The target is a TerB family tellurite resistance protein from Bradymonadaceae.

Target sequence: MSIITALSNLFSGRSFSKISAEQEKAMIDALTYAMAVDREIAGDEQKELTSSLRHVKWEEEIPLESYVSESVARAKRISAQPGDAPDYLHQISERLGEDWLREETYYLAARIAASDRDIVSAEQLLLSNMVQAFELDNDTQARIADQLMRETDF

Starting minibinder sequence: MSRKERRKQAKEYVKRSKRLTRVFKKIGLSEEEIIVLFENNVLVQLFLVSQKAKKKGYSDEDIKELLSAYVRAVREGKEPEITVKARQ

Predicted complex (target, then binder):
């Protein structure tokens, strides 16, 4: 499955109508970071994420496209300085605020990592850092792995 | 959570879960190896490694060797490393 296809369907069947604007920003920051780790984010990938996010409520004054662009820039900067990743993800975790949203955000990031292409050490480190920052326990991890398996071609 | 609690939880997972456990067993991992993956909180990560390796033409035996090497590194207290590159 290509990353474009994964992004197109990222939020299918999911409801985020009850999250705050800050929680939505934190979720976007986690997803753009997953897209940026040890790779360039293509313009069509950024557009596709933005298009998929329009199915999620956006009530900020700045355009969604502008926030996504700023988020991509931050993600690229952190990706270039991987020692900063734990603090970056910790701040995202605090802004997510709720365990269910941390779990859901991790699952969405894992779906991006499951799309297409090479497995690189940076993607493995990303997922490891998220597990730690989002405080996911073993049972939650196992449940998410089972879900990913059902949704993928393995 | 203590090591003892994680191991008990891992054994229960392996007994209850048929789908993901069956996939790793089909690749060739023992139940004990799967327990190690659960205990180290890496089931998502190593499932994704396995999925992408298979798409790049790695055989089940090649994937088993990657995952078993991870388990061995963990048991030896070493830093485990997994990188899958396109086969040529």
């Amino acid at each position: 499955m290509s990353i474009i296809t994964a992004l197109s369907n990222l939020f299918s069947g999911r409801s985020f109508s009850k999250i705050s604007a800050e929680q939505e920003k934190a979720m976007i920051d986690a997803l753009t970071y997953a897209m940026a780790v040890d790779r360039e984010i293509a313009g069509d990938e950024q557009k596709e994420l933005t298009s998929s996010l329009r199915h999620v409520k956006w009530e900020e004054e700045i355009p969604l496209e502008s926030y996504v662009s700023e988020s991509v820039a931050r993600a690229k900067r952190i990706s270039a300085q991987p020692g900063d990743a734990p603090d970056y993800l910790h701040q995202i975790s605090e802004r997510l605020g709720e365990d269910w949203l941390r779990e859901e955000t991790y699952y969405l990031a894992a779906r991006i990592a499951a799309s297409d292409r090479d497995i690189v050490s940076a993607e493995q480190l990303l997922l490891s850092n998220m597990v730690q920052a989002f405080e996911l326990d073993n049972d939650t991890q196992a449940r998410i792995a089972d879900q990913l398996m059902r949704e993928t071609d393995f | 959570m203590s090591r003892k609690e994680r191991r008990k939880q891992a054994k229960e997972y392996v007994k209850r879960s048929k789908r993901l456990t069956r996939v790793f067993k089909k690749i060739g991992l023992s139940e004990e190896e799967i327990i190690v993956l659960f205990e180290n909180n890496v089931l998502v990560q190593l499932f994704l490694v396995s999925q992408k390796a298979k798409k790049k033409g790695y055989s089940d035996e090649d994937i088993k060797e990657l995952l078993s090497a991870y388990v061995r590194a963990v048991r030896e207290g070493k830093e485990p490393e997994i990188t899958v590159k396109a086969r040529q």

All structures and binding effects described here are computed, and none has been measured.

Q45T is predicted to make the binder far less potent than the starting design. Q45, in the binder's third helix, rests against target L127 and S128, whereas threonine meets Q124 instead. The binder also loses its I27 contact with target F154 and its E39 backbone hydrogen bond to target N138. The short, branched side chain probably cannot fill glutamine's space, and the change is dropped.

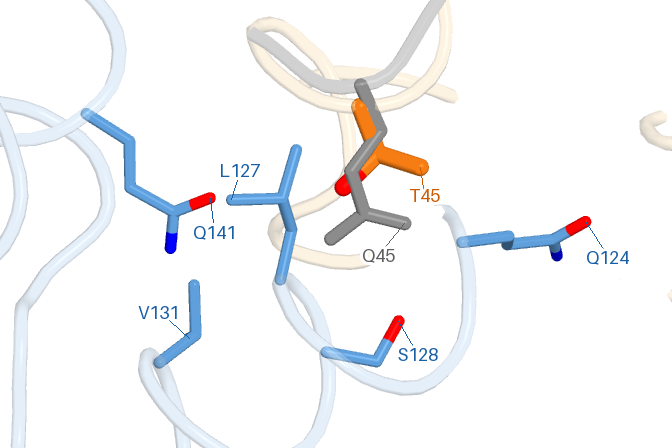
Q45T beside target Q124, L127 and S128, with the old side chain gray, the new one orange and target residues blue. Throughout, dashed lines are the polar contacts of just the one model drawn; only those that persist from model to model count as bonds in the text.

The Q9R+R16Y+Q51M variant is predicted to associate more readily than the starting design. In the first helix, R9 turns a glancing contact into a salt bridge with target D139, while Y16 gives up the bridge that R16 made there. In the third helix, M51 retains glutamine's contacts with target T152 and F154 and adds A114. Methionine plausibly suits this largely nonpolar patch, though no change can be credited separately. This becomes the working design.

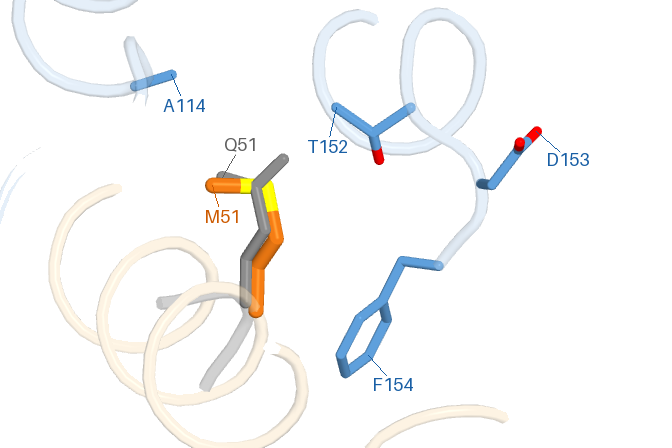
Q51M with target A114, T152 and F154.

Predicted affinity after L46A stands above that of the working design. L46, in the third helix, only grazes target Q124, and alanine makes no lasting contact. The binder's V42 also loses a backbone hydrogen bond to target Q141, so the contacts do not explain the gain. L46A is carried forward.

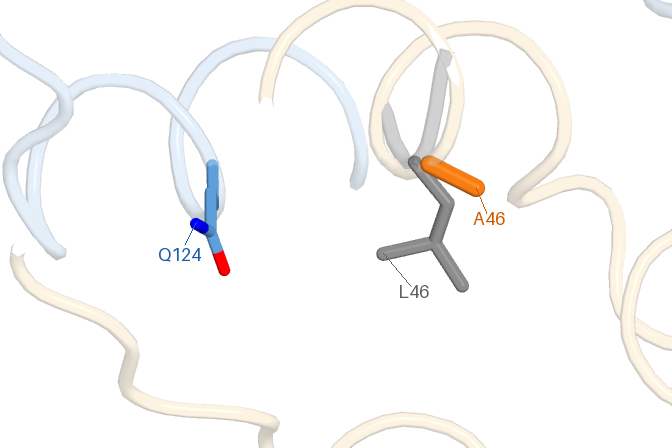
L46A near target Q124.

I27L+E39H+L43F renders the binder less potent in the model. L27 loses isoleucine's faint contact with target F154. H39 preserves the backbone hydrogen bond to target N138, and F43 keeps leucine's backbone bond to target Q141 and its contact with A142. The binder's R19 even gains a salt bridge to target D146. Nothing here clearly accounts for the decline, and the set is discarded.

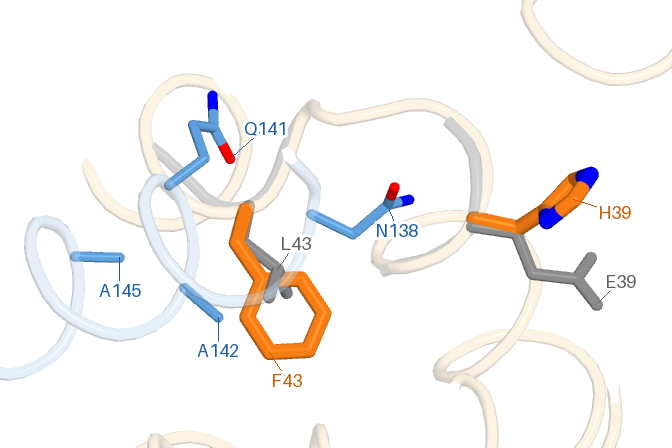
L43F and E39H with target N138, Q141 and A142.

With I35K, the binder is expected to associate more readily than the working design. Neither side chain at this second-helix position holds a contact with the target, but the interface rearranges. The binder's Y13 gains target D139 and its Y16 gains target A142 and R143, while its F38 stops resting against target N138, D139 and A142. The benefit appears indirect, perhaps from a reseating of the first two helices. I35K joins the working design.

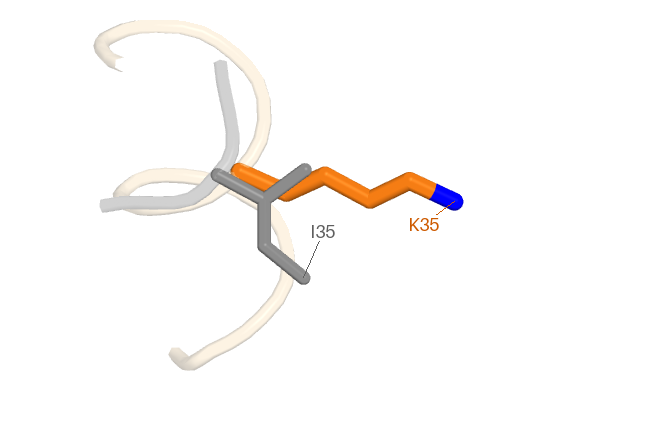
I35K, with no target residue close enough to be drawn.

Computed affinity after R19W is level with that of the working design. R19, in the first helix, forms a salt bridge with target D146 and lies against M149, but sits near the like charge of R150. Tryptophan instead rests on target A145 and D146, and the binder's V23 loses target M149 and F154. Relief of repulsion and new packing may offset these losses. R19 stays.

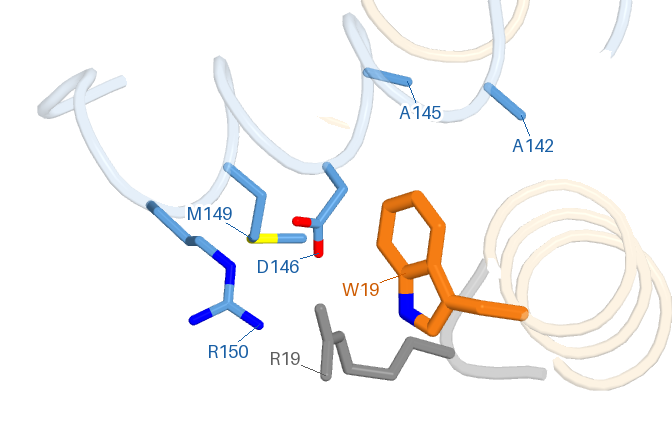
R19W among target A145, D146, M149 and R150.

L43P+Q45F+F47Y, all in the third helix, lowers the binder's predicted potency. P43 keeps target Q141 but loses A142. F45 adds target I119 and E123 to glutamine's Q124 and L127, while Y47 retains only M149 from the target's L148, M149 and F154 cluster. Proline may disturb the helix, and tyrosine's hydroxyl may sit poorly among nonpolar groups, but the effects cannot be separated. None is kept.

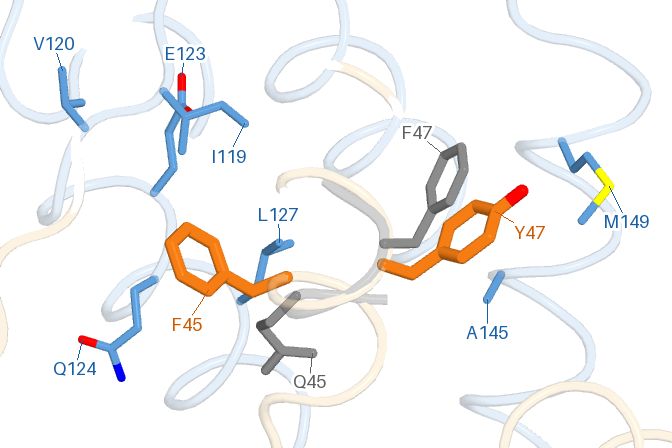
Q45F and F47Y with target I119, E123, Q124, L127 and M149.

The E61K variant is modelled to associate about as readily as the working design. This fourth-helix position makes no sustained target contact with either charge, which probably explains the indifference. The binder's K56 stops lying against target D118, at no evident cost. E61 stays.

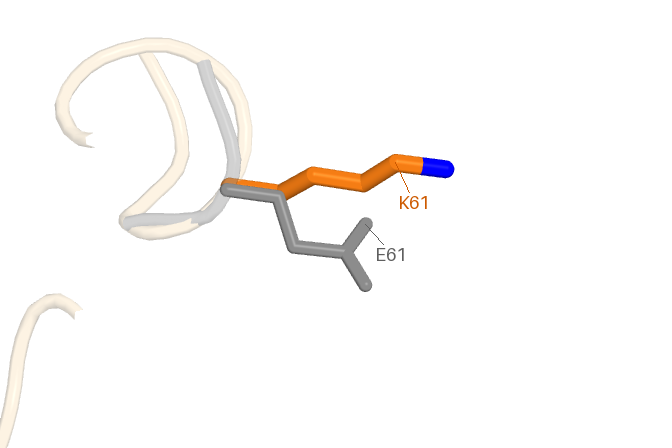
E61K, with no target residue near enough to appear.

Predicted affinity after R19K+Q45S+K52M falls far below that of the working design, and the binder shifts on the target. K19 loses arginine's contacts, and S45 only brushes the target surface around Q124 and L127. K52, in the third helix, forms a salt bridge with target E123 and a hydrogen bond to the A113 backbone. Methionine can make neither, and although it rests on target A113 and A114, it loses I119. The losses at 45 and 52 are plausible causes, but neither is isolated. The set is rejected.

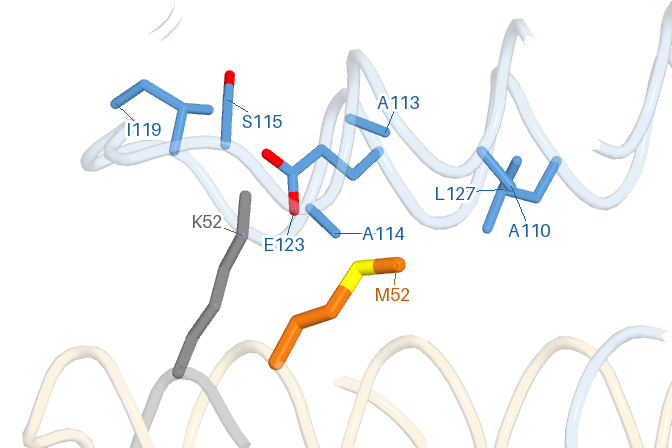
K52M with target A113, A114, I119 and E123.

E79Y leaves the binder neither more nor less potent in the prediction. Glutamate and tyrosine both lean on target L125 from this loop position, so the ring seems to add little. Elsewhere, the binder's Y70 gains a hydrogen bond to target Q124, while its V44 loses a backbone bond to target Q141. E79 is retained.

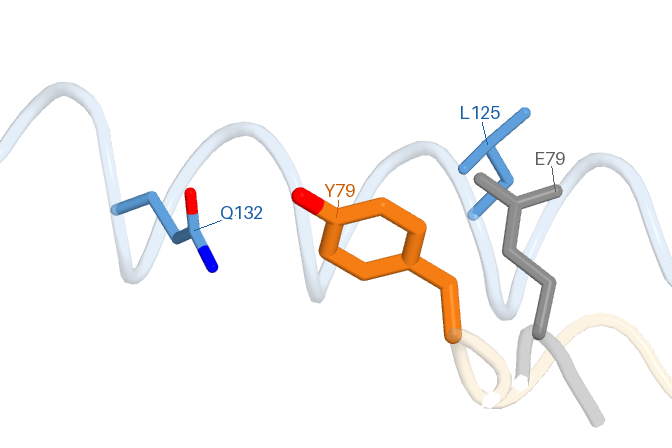
E79Y near target L125 and Q132.

The L48F variant is predicted to associate less readily than the working design. L48, in the third helix, sits against target A114, and phenylalanine extends that contact to A110, L127 and L148. Touching more of the target does not help here, possibly because the rigid ring crowds a space that leucine fits. Leucine stays.

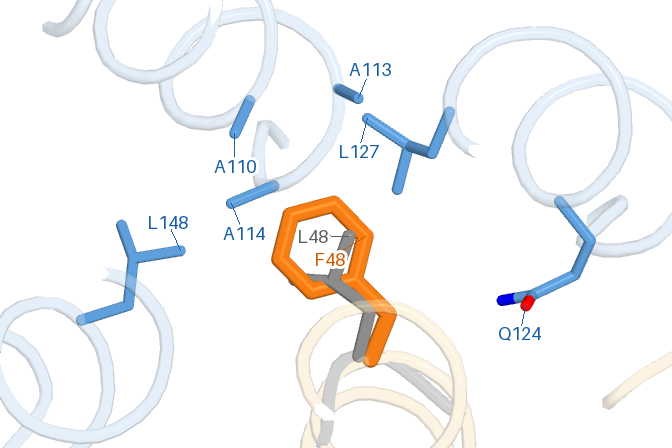
L48F among target A110, A114, L127 and L148.

Modelled affinity after S50P matches that of the working design. Proline, like serine, lies against target F154. The binder's M51 trades target F154 for T152, and backbone hydrogen bonds appear from its Q45 to target Q124 and its K55 to target A114. These adjustments may offset the strain expected of proline within a helix. S50 is kept.

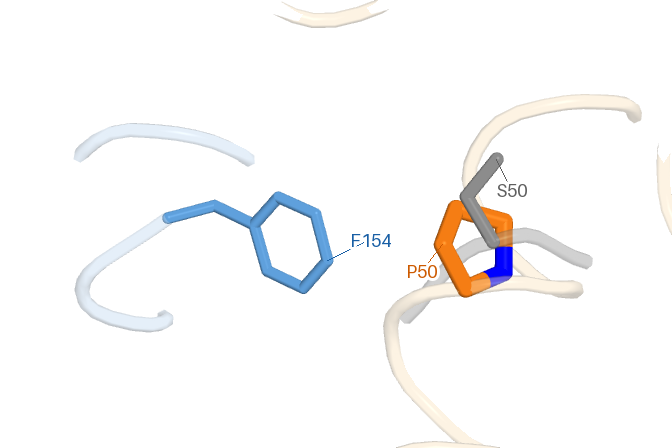
S50P beside target F154.

Y13K+L43Y+Q45I makes for a less potent binder, by computation. K13, in the first helix, gains a salt bridge with target D139 but loses tyrosine's contact with A142. Y43 still meets target Q141 and A142, and I45 still meets target Q124 and L127. With so much preserved, the contacts identify no single cause, although isoleucine shares the branched shape of the threonine that fared poorly at 45. The working design is unchanged.

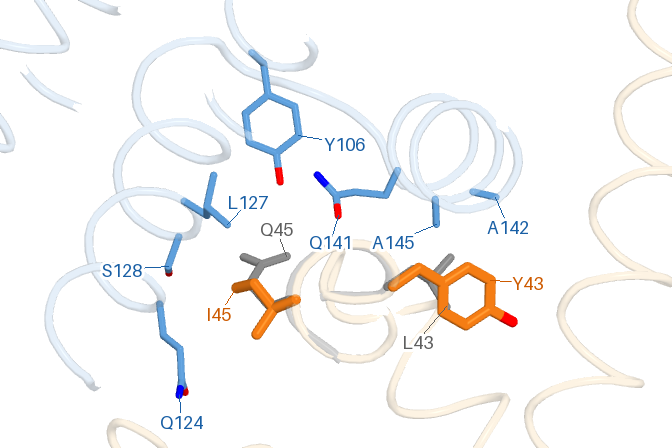
Q45I and L43Y with target Q124, L127, Q141 and A142.

With V44I, the binder is expected to associate less readily than the working design. V44, early in the third helix, nestles among target Y106, Q141, I144 and A145, with a backbone hydrogen bond to Q141. Isoleucine loses both interactions with Q141, and the binder's N41 loses its hydrogen bond to the target's L136 backbone. The extra carbon probably pushes this snug region apart, and valine stays.

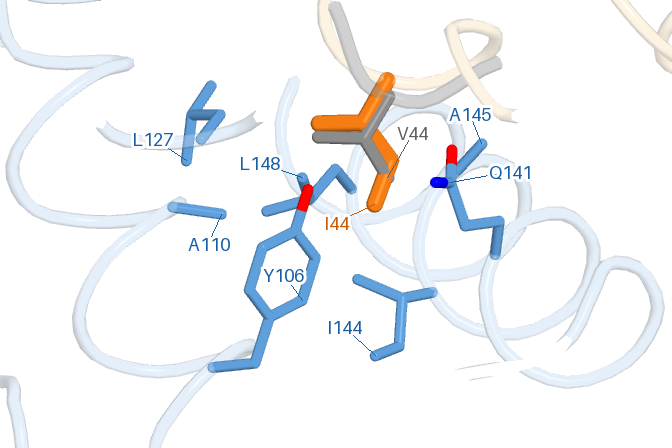
V44I among target Y106, Q141, I144 and A145.

Predicted affinity after R19N stands level with that of the working design. Asparagine replaces the salt bridge to target D146 with a hydrogen bond, giving up the M149 contact but also the repulsion from R150. As with tryptophan, gains and losses seem to balance, so R19 remains.

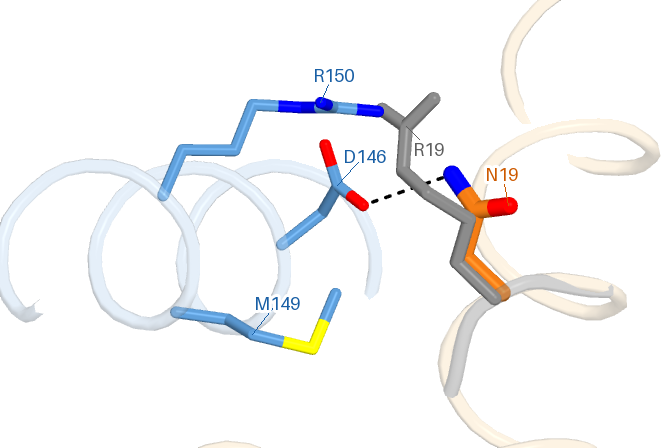
R19N with target D146, M149 and R150.

S50D reduces the binder's predicted potency. Aspartate loses serine's contact with target F154, and the binder's V23 parts from target M149 and F154. Since uncharged proline is tolerated here, the likely problem is a negative charge beside a nonpolar ring and the acidic end of the target chain. The change is dropped.

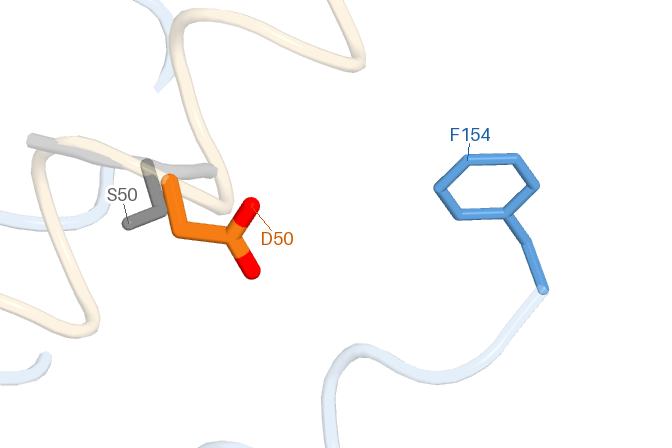
S50D near target F154.

The best design overall carries Q9R+R16Y+I35K+L46A+Q51M. It is predicted to bind far better than the starting design, with a confidently modelled interface.

Final sequence: MSRKERRKRAKEYVKYSKRLTRVFKKIGLSEEEIKVLFENNVLVQAFLVSMKAKKKGYSDEDIKELLSAYVRAVREGKEPEITVKARQ

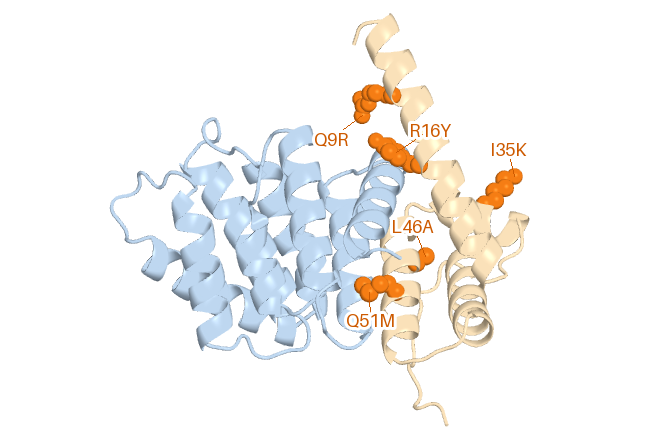
The whole final complex, with the target pale blue, the binder pale orange and side chains that differ from the start as orange spheres.

The predictions favor a binder whose third helix fits closely against the target, with side chains of the right size. Binder position 44 prefers valine to isoleucine beside target Y106, I144 and A145, and 48 prefers leucine to phenylalanine against target A114. Glutamine is the choice at 45, facing target Q124 and L127, as every design replacing it fares worse, though only threonine is tested alone. Alanine is favored over leucine at 46. The binder's F47 and M51 cover the nonpolar surface around target F154, where position 50 accepts serine or proline but disfavors aspartate.

Polar contacts flank this core: binder N41 with the target's L136 backbone, the binder's V44 backbone with target Q141, binder K52 with target E123 and A113, and binder K56 with target D118. These are worth preserving, as are L43 and F47 in the binder, although the evidence at 43, 47 and 52 comes only from combined changes and 41 and 56 are never varied.

On the first helix, the favored design lays Y13, Y16, L20 and V23 along the target from D139 to F154. Binder positions 19, 61 and 79 tolerate the replacements tried without benefit, while lysine at 35 helps without touching the target. Above all, the predictions argue against extra bulk at 44 and 48, a short side chain at 45 and negative charge at 50.